The target was a lipoyl-binding domain-containing protein from Vagococcus.

Target sequence: MKKLVGKYFWIKQEDEGYRIGLTNRGQDDLGTISFLSLPRVGEELEVNESFADVESDKTVTELLTPLAGTVAAINEEALDDPTVANAKNEDFAWLMVLNGVDKKDFEAL

Starting binder: SLEAKLARLQRRLAEEEMDEEEEEEIEEIEEEAQAVYQLAQANGNDPELMRAYYALQARVPRRLRNIYRRRRRLKRNIARVRAAMAQ

Structure prediction before any mutation:
């Protein structure tokens, strides 16, 4: 199940957790990304906590997590080449996977 | 509380250890890479400039680049929390 959340995100419920990535609309709002930071695998995040920095031709901003959880994976390709986060196929523009997410929190989004 | 958030962020930053001279060197490379990237975009993503951008990024080992970038984010978040606490 996939949900669109806030300005920037799609969230997919998967067998191994919740994948969070950038919608094409979110990418357009951010601009052409040139710098991206992501958390370390294993970090615990609270809802609305800043988990990523984005620098682009338009702005410098932070991304806030819509869900609390523990970082299970991050998109290493996007760290090597930030244009991956601007991919037209939104599935390639994923940022992180969270586990330990309360399913009710996802359902309430 | 802002105080609890500041303490947690400061602890996280301390866990992302990096030598001061090494961090300064990486910062210079990252800044040059961003400047080259912006120039490439201004010139229609000129292939030579994009190759220079990727070459600059490759000068920093992936592990160190990721530590540097997380440290940069943590420092910025700490500064914002401190500014909010001063209000």

All structures and outcomes here were computed by a model, and none was measured.

The first mutant carried R12->Q, and the predicted verdict was a greatly improved binder. On the binder's first helix, R12 had formed a salt bridge with target E43 but sat near the positive target R40. Glutamine still leaned on E43 and added a hydrogen bond to the target's E44 backbone, while binder E15 gained a backbone hydrogen bond with R40. Relief from charge repulsion probably contributed. This mutant became the baseline.

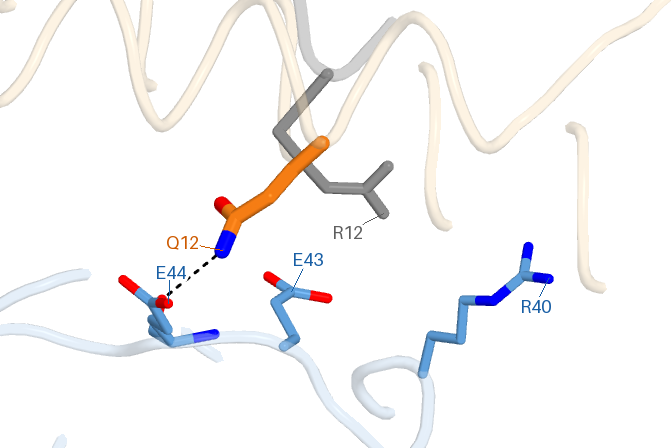
R12->Q beside target R40, E43 and E44, with the old side chain in gray, the new one in orange and target residues in blue. Throughout, dashed lines are the polar contacts of just the one model drawn; a bond that most other predictions lack is treated as absent in the text.

Basically, Y37->F + L74->F pushed predicted binding neither way, so the baseline stayed. Binder F37 extended its contact from target S34 to E55 and S56, and binder F74 settled against target E43. Binder Q12 lost its own contact with E43, however, so gains and losses may have cancelled.

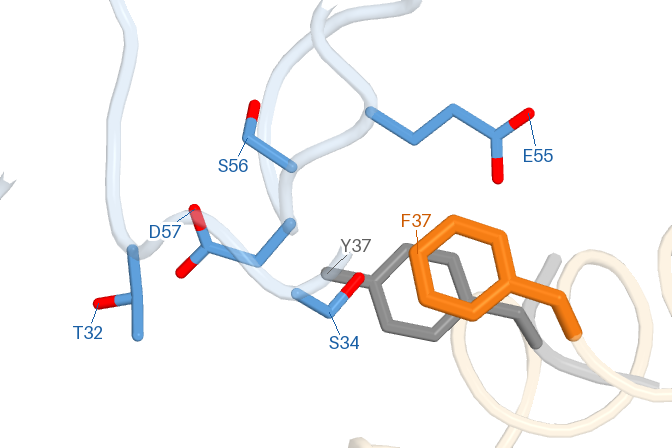
Y37->F near target S34, E55 and S56.

With E15->M + N77->I, the binder was expected to hold the target less avidly. Methionine preserved the backbone bond with target R40, but isoleucine could only rest against target E49 and S50, where asparagine had hydrogen-bonded to the S50 backbone. Binder R72 and R76 also lost salt bridges.

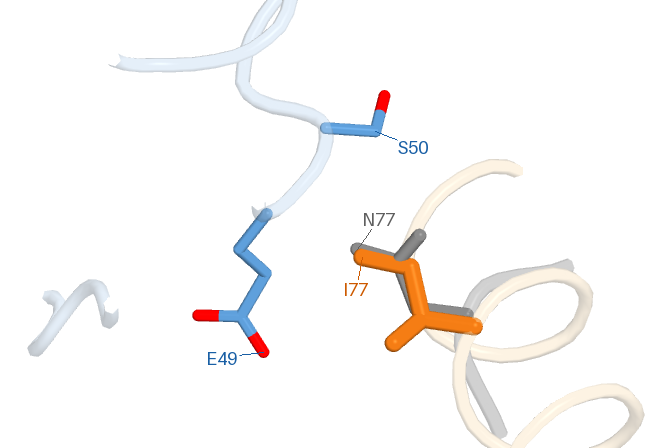
N77->I beside target E49 and S50.

Per the model, binding after R11->K + E15->S + R80->E moved downward from the baseline. Position 11 lost its salt bridge to target E44, serine hardly reached target R40, and position 80 went from pairing with target E62 to facing it with a like charge. Any of these could have been responsible.

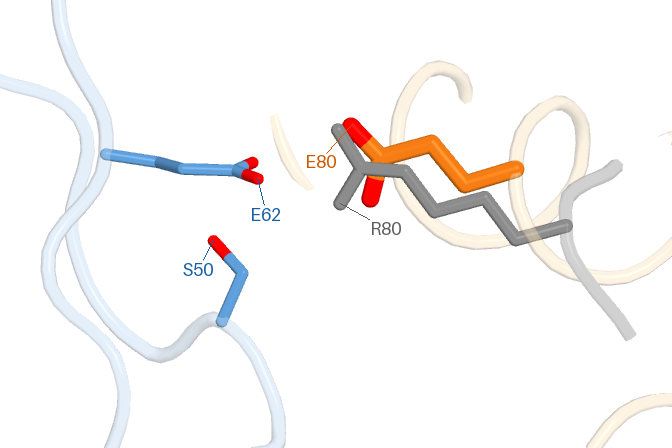
R80->E with target S50 and E62.

From what the model said, E30->F + R73->Y + R80->Y likely diminished binding severely. Binder R73 had bonded to target E43 and the backbone of S50 and F51, and binder R80 had paired with target E62. The mutant could not be placed reliably on the target, so its new contacts were unknown.

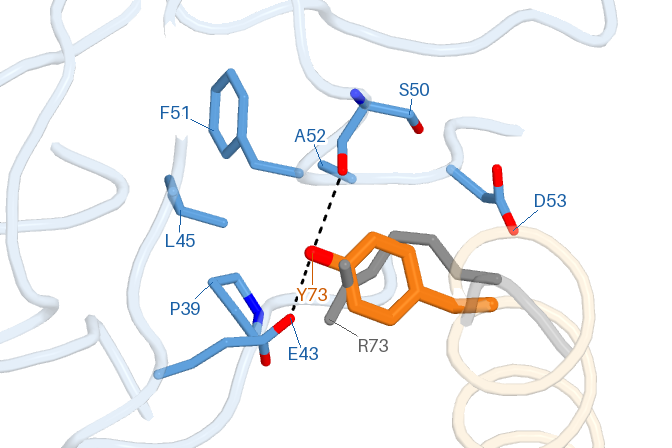
R73->Y among target P39, E43, S50 and F51.

Versus the baseline, R70->Y was predicted to bind far worse. Locally it looked attractive: tyrosine kept contact with target P39 and R40, removed a like-charge pairing and hydrogen-bonded to target E43. But binder Q12, E15 and R72 lost their bonds to target E44, R40 and E55, respectively, suggesting that the ring unsettled the wider interface.

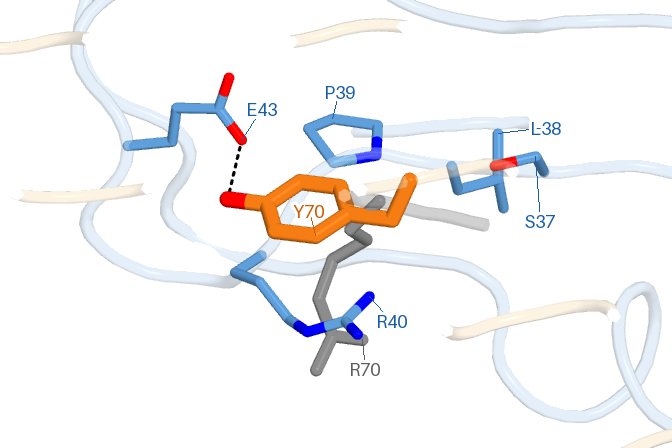
R70->Y next to target P39, R40 and E43.

For Q34->Y + R62->N + N66->Q, the computed verdict was an improved binder, which became the baseline. On the binder's fourth helix, N66 had only grazed target L79; the longer glutamine lay against target F35 and L79 and hydrogen-bonded to the L36 backbone. Position 62 traded a salt bridge with target D80 for a bond to the L79 backbone, while position 34 left target E55 and just brushed V60. The new backbone bonds plausibly helped, though no replacement was tested alone.

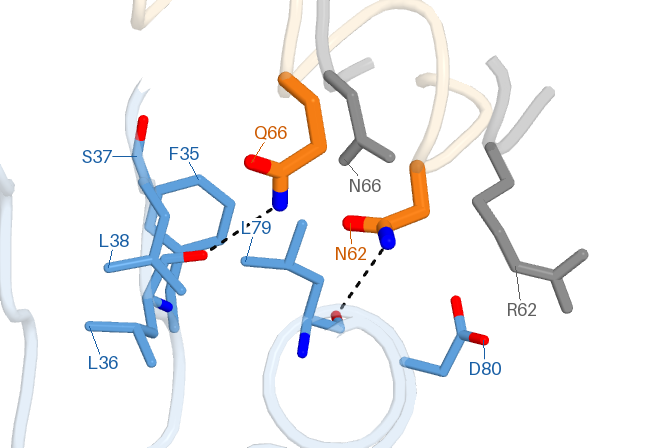
N66->Q and R62->N with target F35, L36, L79 and D80.

In short, E16->L + R65->K + R80->V pushed predicted binding sharply downward. These positions lost their salt bridges to target R40, E55 and E62, respectively. Even lysine, which kept the charge and the contact with target F35, no longer paired with E55. New contacts with target S37 apparently could not compensate.

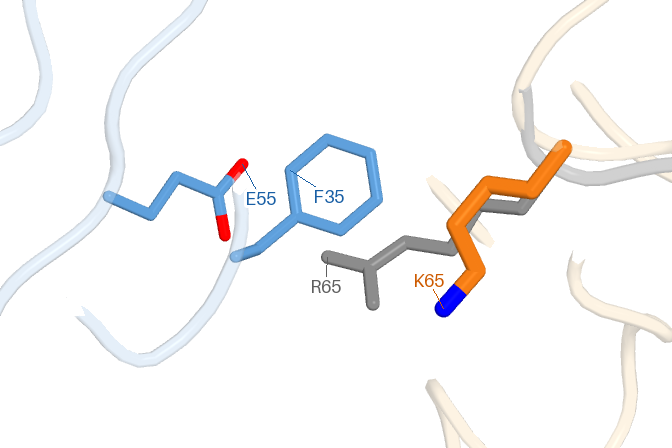
R65->K beside target F35 and E55.

With N77->Y, the modelled binder held the target far less avidly. Tyrosine leaned on target E49 but gave up the hydrogen bond to the target's S50 backbone, and binder N62, R73 and R76 lost hydrogen bonds too. Together with the earlier isoleucine mutant, this suggested a site suited to a small polar side chain.

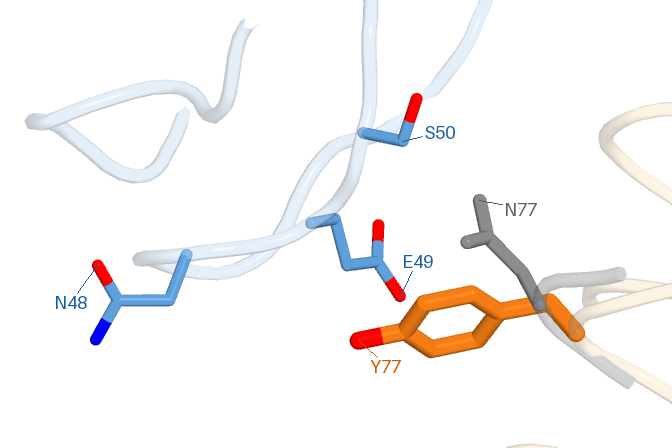
N77->Y near target N48, E49 and S50.

According to the model, binding after Q12->M + R65->V + R69->H moved neither up nor down, and the baseline stood. Methionine stayed against target E43 without the E44 backbone bond. Binder positions 65 and 69 lost their salt bridges to target E55 yet still covered target F35, so those charge pairs seemed dispensable in this combination.

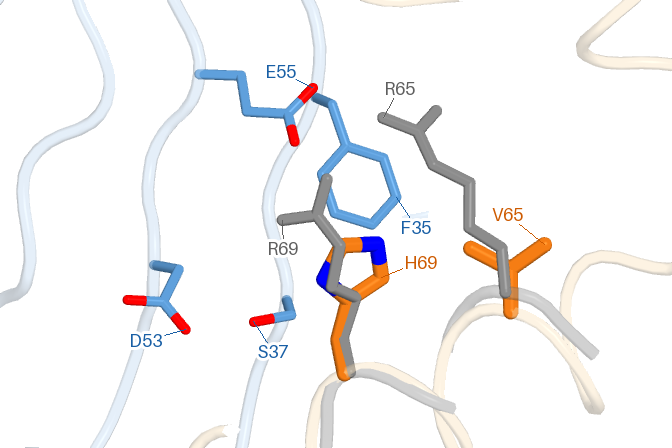
R69->H and R65->V with target F35, S37, D53 and E55.

Going by the model, Q12->N + R69->M + R73->V likely diminished binding. Asparagine kept glutamine's contacts, and methionine stayed on target F35 without the E55 salt bridge. Valine still touched target S50, F51 and A52 but could not hydrogen-bond to the F51 backbone, which made position 73 a reasonable suspect.

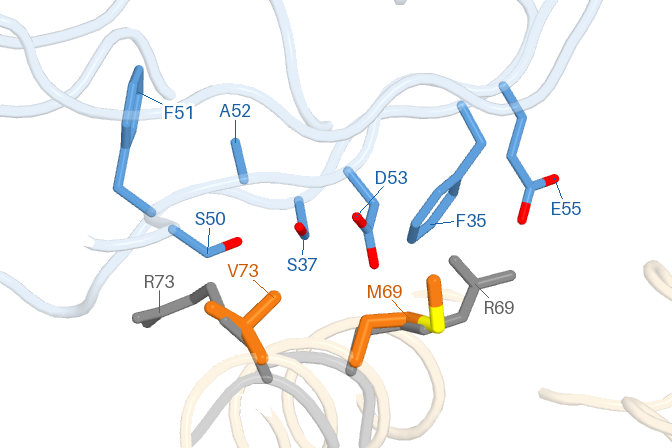
R73->V and R69->M among target F35, S50, F51, A52 and E55.

Against the baseline, Y37->F on its own was predicted to bind about equally well and was not kept. Removing the hydroxyl cost hydrogen bonds to the backbone of target S56 and T59, while the ring stayed against T59 and V60. Those bonds apparently added little.

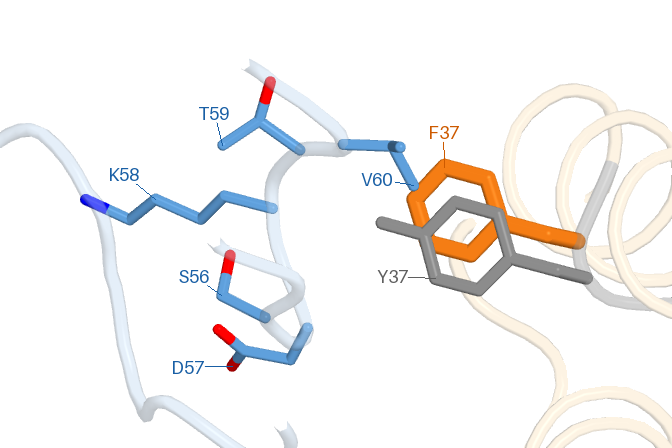
Y37->F beside target S56, T59 and V60.

The R73->L mutant drew a predicted verdict of impaired binding. Like valine, leucine preserved contact with target S50, F51 and A52 but lost the F51 backbone bond. Binder R70 shifted away from target R40 and took over that bond without rescuing the result. Hydrophobic contact alone seemed a poor substitute for arginine's long reach and polar tip.

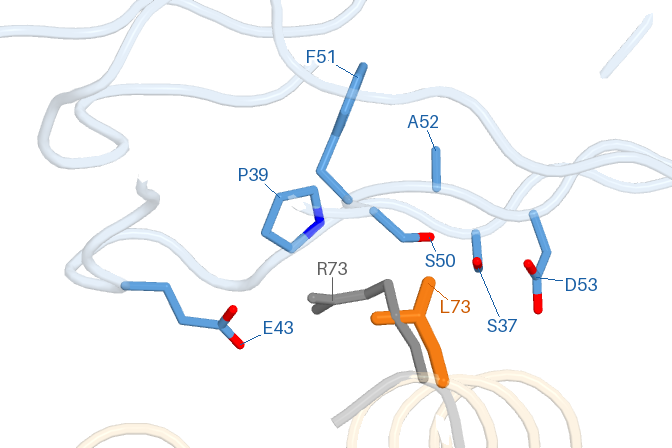
R73->L with target S50, F51, A52 and D53.

Essentially, R69->F left computed binding where it was, and the baseline did not change. The salt bridge to target E55 disappeared, but the ring spread across target F35, S37 and D53. Broader surface contact may have made up for the missing charge.

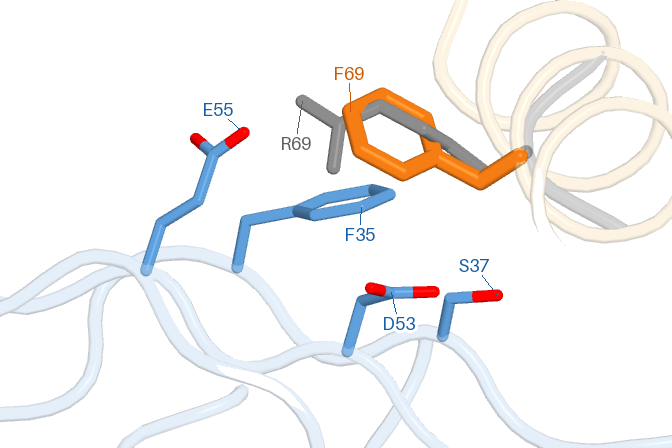
R69->F near target F35, S37, D53 and E55.

With R8->N, the binder was expected to hold the target much as before, and the replacement was set aside. Arginine's salt bridges to target E46 and E49 went, leaving asparagine with a hydrogen bond to target E44. New bonds from binder K5 and N77 perhaps offset the loss.

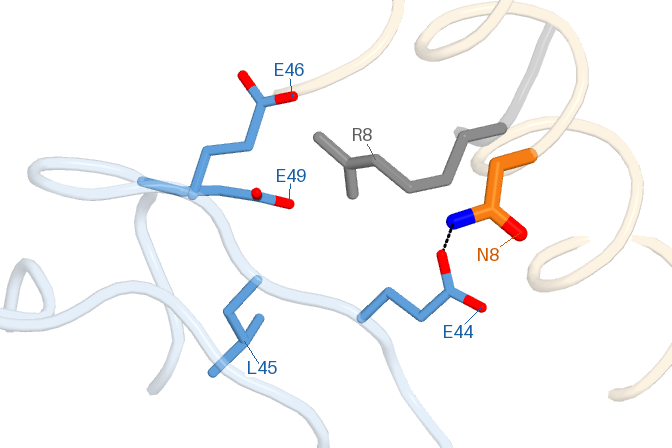
R8->N beside target E44, E46 and E49.

Per the model, binding after K5->Q + R69->V moved upward, making this mutant the baseline. Glutamine stayed against target E46 but gave up lysine's salt bridges to E46 and E49. Valine lost the bridge to target E55 and nestled against F35, S37 and D53. A compact hydrophobic group may have suited that patch, but phenylalanine had touched the same residues with no gain, so the contacts did not fully explain the result, and neither replacement could take sole credit.

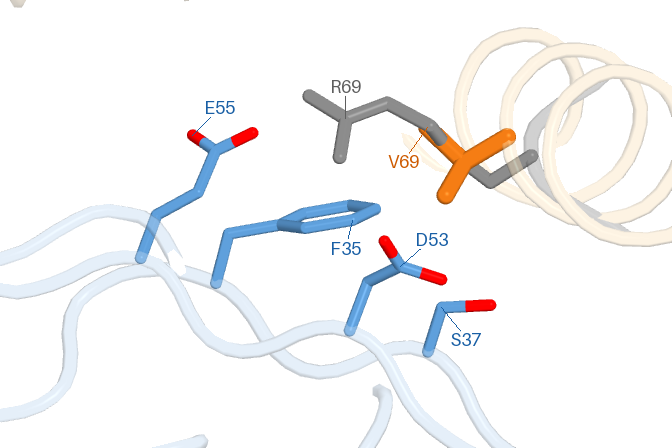
R69->V with target F35, S37, D53 and E55.

From what the model said, R76->K likely had no real effect on binding, so arginine stayed. It had hydrogen-bonded to target S50 and formed salt bridges with D53 and E62, whereas lysine scarcely reached E62. The contacts did not explain why that loss was tolerated.

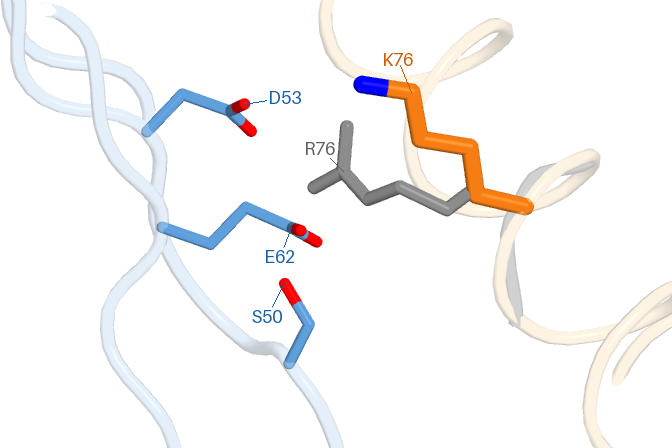
R76->K near target S50, D53 and E62.

Compared with the baseline, R8->Y + E16->D + N77->Y was predicted to bind far worse. Binder Y8 found no lasting contact where arginine had engaged target E44 and E49, while binder D16 kept the salt bridge to target R40. Binder Y77 again lacked the bond to the target's S50 backbone and, having been so costly alone, was the likeliest cause.

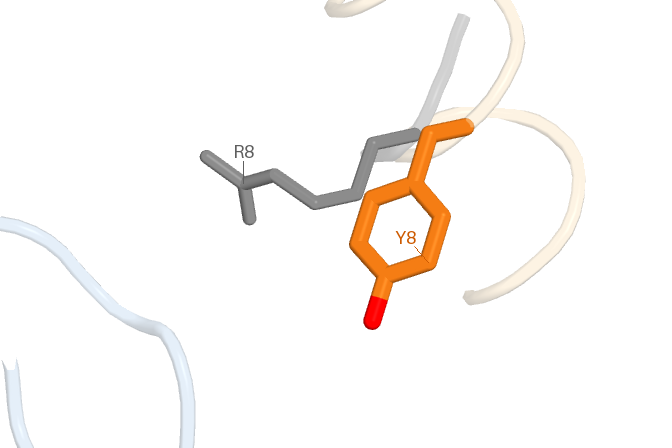
R8->Y, with the old binder laid onto the new pose and no target residue close enough to draw.

The best design overall therefore carried K5->Q + R12->Q + Q34->Y + R62->N + N66->Q + R69->V. It was predicted to bind far better than the starting binder, with a confidently modelled interface.

Final binder: SLEAQLARLQRQLAEEEMDEEEEEEIEEIEEEAYAVYQLAQANGNDPELMRAYYALQARVPNRLRQIYVRRRRLKRNIARVRAAMAQ

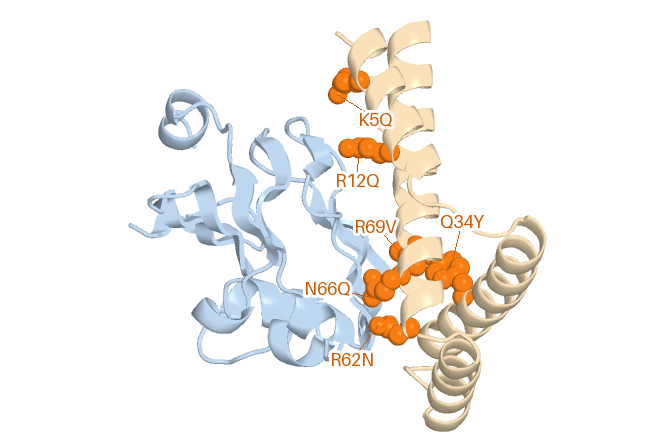
The whole final complex, with the target in pale blue, the binder in pale orange and the side chains that differ from the start as orange spheres.

Taken together, the predictions favored a binder whose fourth helix offered hydrogen bonds to the target's backbone. The clearest cases were arginine at binder position 73, reaching target F51, and asparagine at 77, reaching target S50. Binder N62 and Q66 fitted the same theme at target L79 and L36, although they arrived together with Y34. On the first helix, neutral glutamine at 12 was strongly preferred to arginine near target R40. Binder R70 was worth keeping, as probably were E16 and R80, which paired with target R40 and E62 but were only replaced alongside other residues.

The predictions were more permissive elsewhere. Binder position 69 accepted a hydrophobic side chain against target F35, with valine favored in company with Q5; position 37 took tyrosine or phenylalanine; and the salt bridges from 8 and 76 could each be spared. The changes to avoid were hydrophobic or aromatic residues at 73 and 77, tyrosine at 70 and, more tentatively, giving up the positive charge at 80.